# Swapping residues in an antibody Fv against a lumazine-binding protein

The target was a bacterial lumazine-binding protein, or possibly one domain of it. The site covered a helix, neighbouring strands and nearby loops.

Target: MSIEKMPVLVEAVNLYFQALHECDLEKFDQVFHSSCSLFDTDDGKLTVVPIADYRRVIAERVSPMSKGQPRDDALISADFLSADTSVTKVRLRIHDKVFIDHLNWAYVDGSFMIVAKLWHDISTAPA

Starting Fv: VH: QVQLVQSGAEVKKPGASVKVSCKASGYTFSKYEMHWVRQAPGQGLEWMGYIMTKWYALKYNEKFKGKATMTSDTSASTAYMELSSLRSDDTAVYYCARASFLKRAFDYWGQGTTVTVSS VL: DIVMTQSPSTLSASVGDRVTITCKASQSIDDSLAWYQQKPGKAPKLLISDASTLQSGVPSRFSGSGSGTEFTLTISSLQPDDFATYFCQQNYDWPWTFGQGTKLEIK

A model of the two together, with the target as the first chain:
Amino acid sequence: MSIEKMPVLVEAVNLYFQALHECDLEKFDQVFHSSCSLFDTDDGKLTVVPIADYRRVIAERVSPMSKGQPRDDALISADFLSADTSVTKVRLRIHDKVFIDHLNWAYVDGSFMIVAKLWHDISTAPA
Amino acid sequence: QVQLVQSGAEVKKPGASVKVSCKASGYTFSKYEMHWVRQAPGQGLEWMGYIMTKWYALKYNEKFKGKATMTSDTSASTAYMELSSLRSDDTAVYYCARASFLKRAFDYWGQGTTVTVSS
Amino acid sequence: DIVMTQSPSTLSASVGDRVTITCKASQSIDDSLAWYQQKPGKAPKLLISDASTLQSGVPSRFSGSGSGTEFTLTISSLQPDDFATYFCQQNYDWPWTFGQGTKLEIK
């Protein structure tokens, strides 16, 4: 299988965690592809957030780091469709909420870039 | 049937503080931006800042940093704005206004809260 | 800060007139402009977003145009309900800013 790029993917996942913990737009731009969208479902309705709009979220967010919050994140699994395509399941804390993300990655121009994110807030899920 | 209902008019002396509330209904409070806009008597509109709890966003107009403190209580679907060290030039109508994250235009407004600062 | 300048400050017109209000930005704001109507003692009401997108429930006699630095609100046939103060507002960059307003009065 296409495990040869696993170390490179793990570095990209760590960069993703850093970008969100710090709300660092340079790190954000290194890990998110410009064609990326985030997907959420609310009351049976699909919401699509283009990456430019999510970038504004990061720019305006009170970062966990600025509040002295330590990193609390993990790569749960990675599944390669090919050497250049992967899905990762990750968990991360942002302030008082814990999220599970499914990130779709493509290796483009020498680095892994996120092309889709589906996510869920698990801190409010029923037992 | 989105509604924003603000707390009642306030008369304050210089140096006091005031906390204005804005209770939202008819939508998921945390998923929309709540902005504050002021209008001094006979004057135009002035953006003060916003809060949005889903994304942990909080932004102040620099002019009002240190004067205004914006908070929210998601369980009560209520936004708050506190003005400290009141001066006579803080006399104005204060509006809360909702914006969707994507559109960022004020599609619903509260009725306004008149704050009068006089000695 | 992006300065929004409206013209005219006051406009006198009659029912049935076509009126035009102009808003100029001190720098390009692409299409990141909204128009509001405000009647005395009332909160503003959104008319137009994204320079030209009519808000649901707003009469079609209202239209917006422009991009970059110059924007226009047009009322094609003025009705009695349209006498109010109109504000433009940019949402391109922080802080968001409003024009000084245009008071539309009955002639």

Every structure and binding effect here was computed rather than measured. Numbering is sequential along each chain. Binder residues are tagged VH or VL, and untagged residues belong to the target.

## Step 1: VH R104->K + VL W94->Y

VH R104, in CDR-H3, formed a salt bridge with target E60 and lay against the like-charged R56. VL W94, in CDR-L3, touched E60 and hydrogen-bonded to it. In this binder, the pair was predicted to reduce binding and was dropped. The variant could not be placed reliably, so no contacts explained the loss.

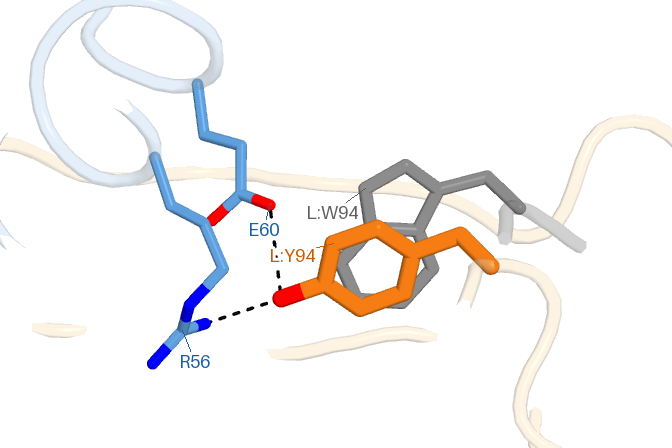
VL W94->Y near target R56 and E60, with the old side chain gray, the new one orange and target residues blue. Dashes in these pictures mark polar contacts in a single prediction; the discussion ignores those that don't recur across predictions.

## Step 2: VH Y50->L + VL W94->Y

VH Y50, in CDR-H2, and VL W94 each rested against E60 and hydrogen-bonded to it. With both swaps installed, the model gave an inferior binder, and the starting design stayed. The pose was again uncertain. Leucine's side chain cannot donate a hydrogen bond, but neither swap could be blamed individually.

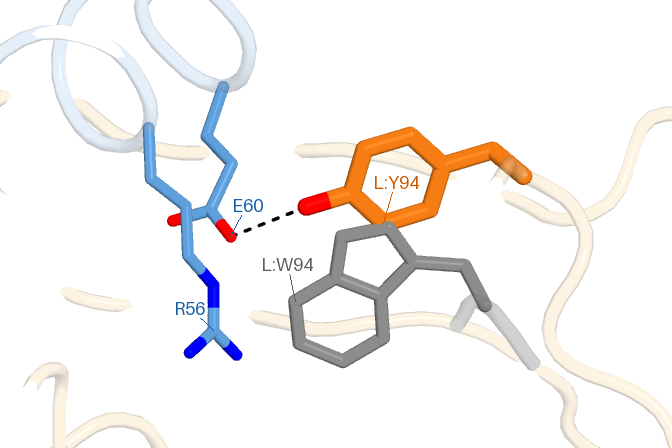
VL W94->Y beside target R56 and E60.

## Step 3: VH K54->Y

VH K54, in CDR-H2, reached the target's strands, making a salt bridge with D40 and touching W119. Applied to the best design so far, the swap favored predicted binding and was kept.

The tyrosine lay against K97 and hydrogen-bonded to W119. That probably outweighed losing the salt bridge and the packing of VH K31 against D42. A neutral ring may also be a better neighbour for K97 than another positive charge.

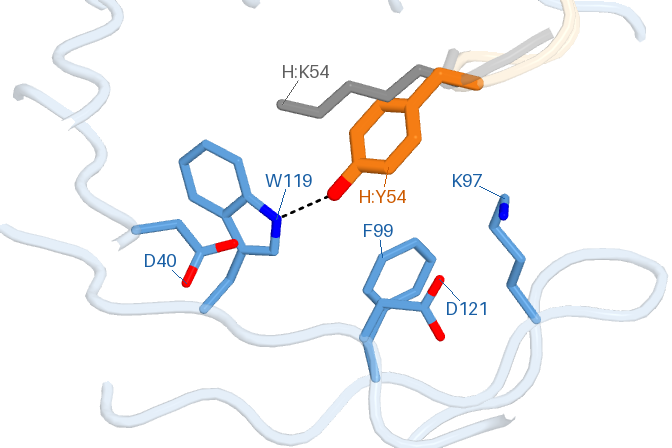
VH K54->Y among target D40, K97, F99, W119 and D121.

## Step 4: VL W94->R

VL W94 still met E60 through packing and a hydrogen bond. Here, arginine greatly boosted computed binding and was carried forward.

It stayed against E60 and formed a salt bridge, while VH A57 eased away from that glutamate. The likely gain was charge pairing, since guanidinium offers a carboxylate both hydrogen bonds and an opposite charge.

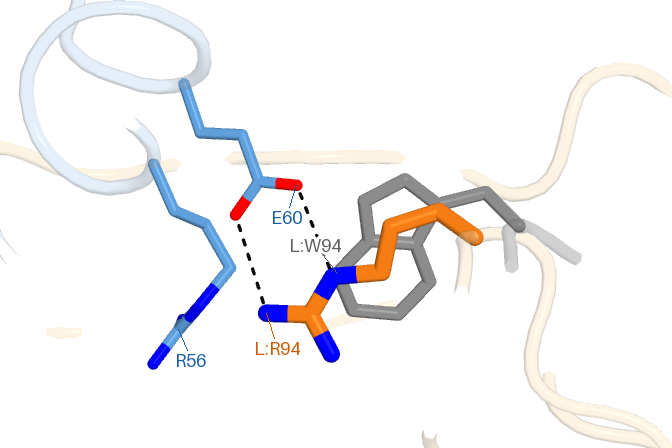
VL W94->R with target R56 and E60.

## Step 5: VH Y50->R + VH F101->D

VH Y50 hydrogen-bonded to E60, while VH F101, in CDR-H3, covered V49, D53 and V57. With these swaps in place, the binder was expected to be far inferior, and neither was kept.

The arginine formed a salt bridge with E60, which VH A57 touched again, but the aspartate found no lasting partner. Replacing a hydrophobic ring with an acid near D53 plausibly hurt, though this step did not separate the two effects.

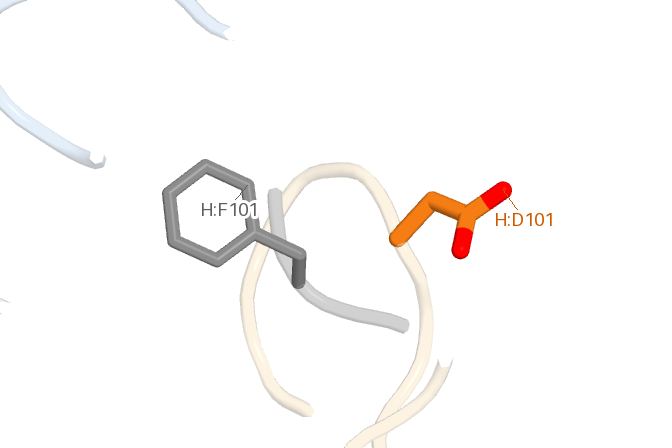
VH F101->D, with the old binder overlaid on the new pose and no target residue near enough to draw.

## Step 6: VH A57->P + VL S32->K

VH A57, in CDR-H2, only grazed E60 and R61, and VL S32, in CDR-L1, had no consistent contact. Together the swaps strongly disfavored modelled binding and were discarded. No trustworthy pose emerged. Proline might have distorted CDR-H2, but the lysine could also have been responsible.

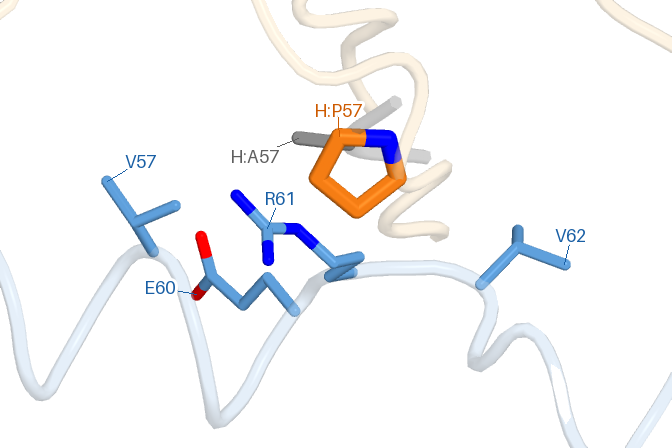
VH A57->P, with the variant overlaid on the earlier pose, near target V57, E60, R61 and V62.

## Step 7: VH R104->K + VL R94->G

VH R104 sat against the positive R56, and VL R94 held its salt bridge to E60. In this binder, the pair reduced predicted binding, so both arginines stayed.

The lysine still touched R56 and VH L102 picked up V49, but the glycine made no stable contact. Losing the E60 salt bridge seemed the likelier cause.

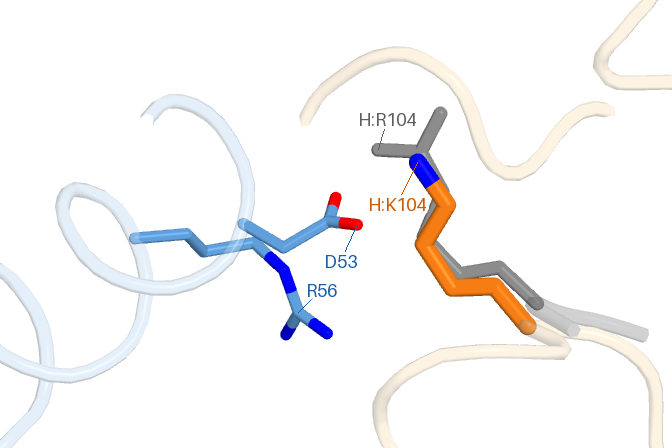
VH R104->K near target D53 and R56.

## Step 8: VL W96->Y

VL W96, in CDR-L3, had no persistent contact with the target. With tyrosine installed, the prediction was a roughly equivalent binder, and tryptophan was retained. The tyrosine did not engage the target either, which probably explained the tie.

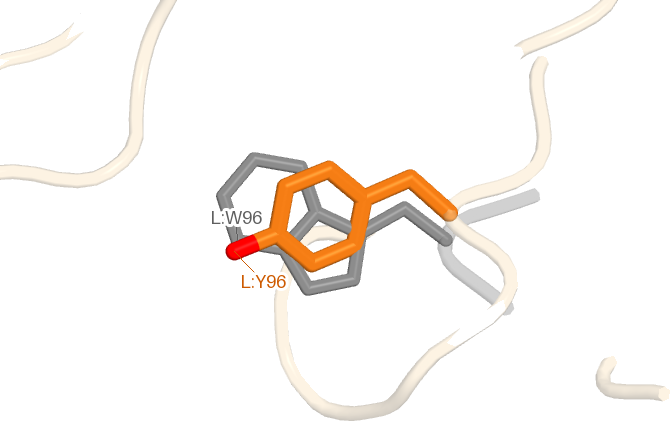
VL W96->Y, with no target residue close enough to show.

## Step 9: VH W55->Y

VH W55, in CDR-H2, spanned V57 on the helix and W119 on a strand, with a backbone hydrogen bond to R61. Applied to the best design so far, the swap disfavored computed binding and was dropped.

Tyrosine kept the V57 and R61 contacts but lost W119, suggesting that the larger indole was needed to reach both surfaces.

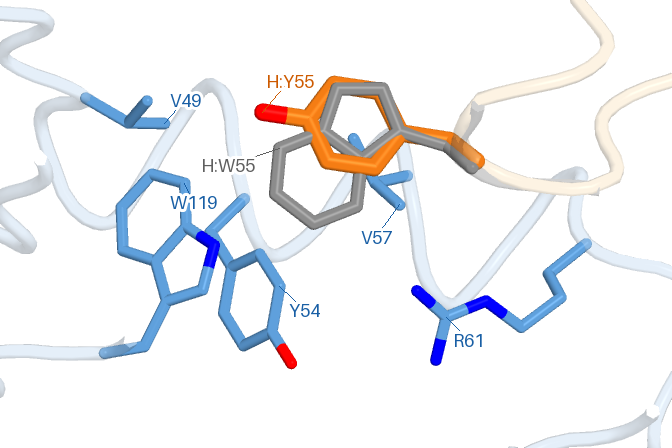
VH W55->Y among target V49, Y54, V57, R61 and W119.

## Step 10: VH R104->K + VL R94->V

As before, VH R104 leaned on R56 and VL R94 paired with E60. These swaps sharply reduced predicted binding and were not kept.

The lysine, still near R56, gained a salt bridge with D53, but valine only brushed E60. As in step 7, this pointed to the value of VL R94, although the lysine swap was never tested alone.

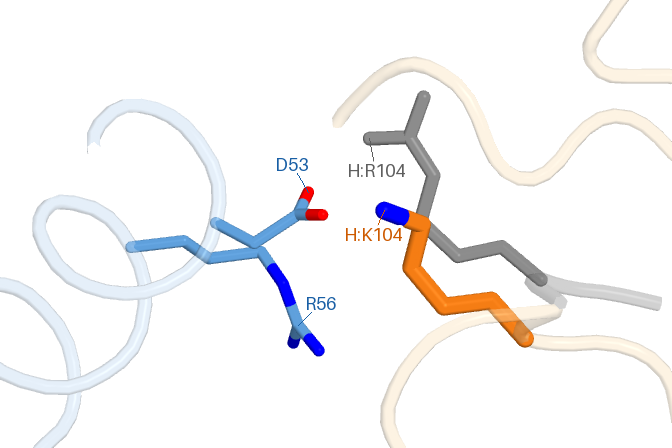
VH R104->K alongside target D53 and R56.

## Step 11: VH Y50->R

VH Y50 pressed against E60 and hydrogen-bonded to it. With only arginine installed, the binder was modelled as far inferior, so tyrosine stayed.

The arginine made a salt bridge with E60, and VH K31, VH Y56 and VH A57 gained contacts. However, VH L58 lost its backbone hydrogen bond with E60, and VH L102 left D53. Another arginine on a glutamate already paired with VL R94 may have shifted the fit. This swap alone could have accounted for step 5.

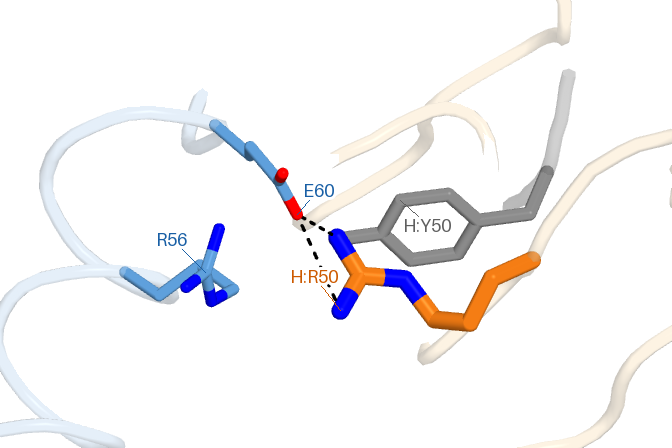
VH Y50->R near target R56 and E60.

## Step 12: VH Y56->L + VH L102->I

VH Y56, in CDR-H2, nestled against I94, H95 and K97, hydrogen-bonded to D96 and paired backbones with V62. VH L102, in CDR-H3, touched D53. Applied together, the swaps heavily disfavored predicted binding and were discarded.

VH L56 kept only H95 and the backbone bond, while VH I102 moved to V49. Losing the tyrosine's ring and hydroxyl probably mattered, though that change was not isolated.

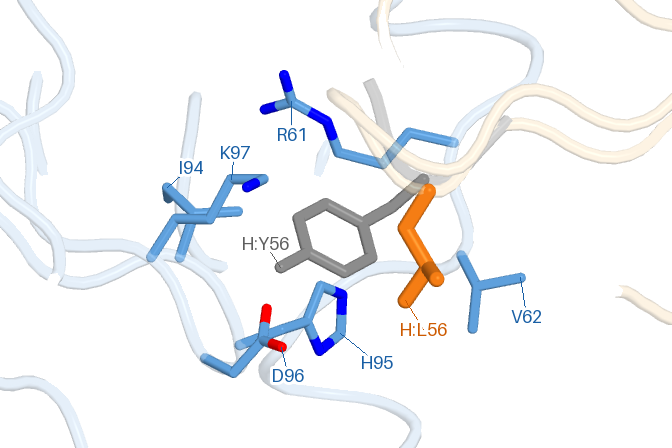
VH Y56->L among target R61, V62, I94, H95, D96 and K97.

## Step 13: VH Y54->I

VH Y54 touched K97 and hydrogen-bonded to W119. In this binder, isoleucine reduced computed binding and was dropped.

It contacted K97, F99, W119 and D121, and VH K31 gained contacts too. Yet the W119 hydrogen bond disappeared, as did the backbone bonds from VH W55 to R61 and VH Y56 to V62, and VH L102's contact with D53. The extra packing apparently came at the expense of the loop's alignment.

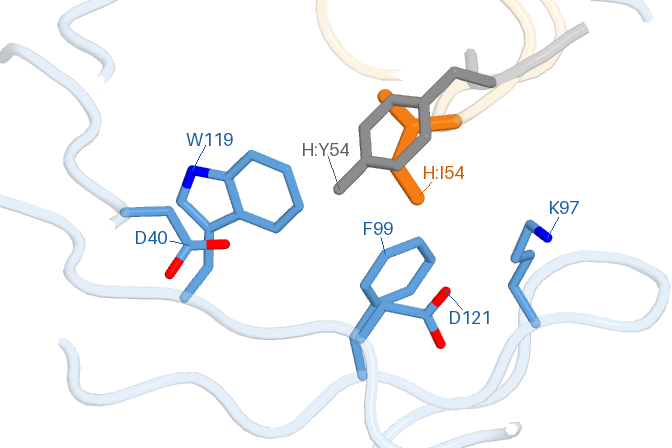
VH Y54->I among target D40, K97, F99, W119 and D121.

## Step 14: VH L58->M + VH A105->P

VH L58, in CDR-H2, shared a backbone hydrogen bond with E60, while VH A105, in CDR-H3, had no regular contact. With both swaps installed, the prediction was a superior binder, and both were kept.

Methionine preserved the bond and reached V62, while proline stayed off the target. VH A57 regained E60, VH L102 added V49, and VH R104 no longer sat close to R56, though VH K103 lay against it. Better packing or a stiffer CDR-H3 could each have helped.

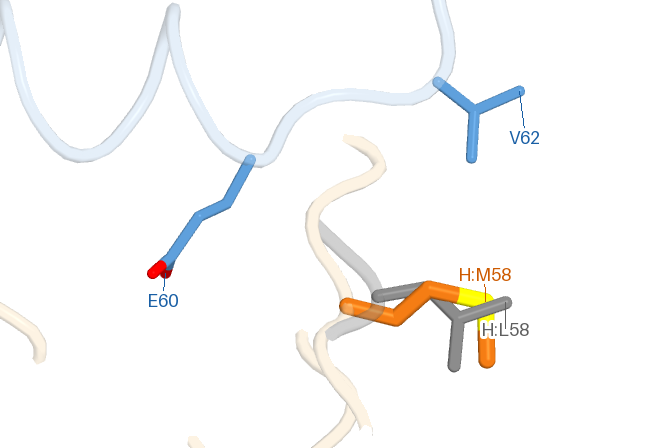
VH L58->M beside target E60 and V62.

## The best design and what the target wanted

The best design overall carried VH K54->Y + VH L58->M + VH A105->P + VL W94->R. It was predicted to bind far better than the start, with a confidently modelled interface.

Final Fv: VH: QVQLVQSGAEVKKPGASVKVSCKASGYTFSKYEMHWVRQAPGQGLEWMGYIMTYWYAMKYNEKFKGKATMTSDTSASTAYMELSSLRSDDTAVYYCARASFLKRPFDYWGQGTTVTVSS VL: DIVMTQSPSTLSASVGDRVTITCKASQSIDDSLAWYQQKPGKAPKLLISDASTLQSGVPSRFSGSGSGTEFTLTISSLQPDDFATYFCQQNYDRPWTFGQGTKLEIK

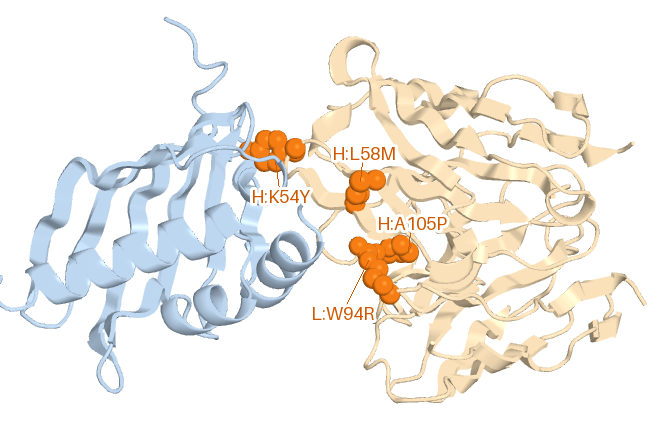
The final complex, with the target pale blue, the binder pale orange and changed side chains as orange spheres.

The predictions favored surrounding target E60 with an arginine at VL 94, a neutral hydrogen-bonding tyrosine at VH 50 and a backbone bond from VH 58. They also favored an aromatic CDR-H2: tyrosine at VH 54 to bond with W119, tryptophan at VH 55 to span V57 and W119, and probably tyrosine at VH 56 for I94 through K97. Methionine at VH 58 and proline at VH 105 were supported only as a pair.

The predictions argued against arginine at VH 50, smaller replacements for those aromatics, and combinations that removed VL R94. Above all, new contacts did not pay off in variants that lost CDR-H2's backbone hydrogen bonds.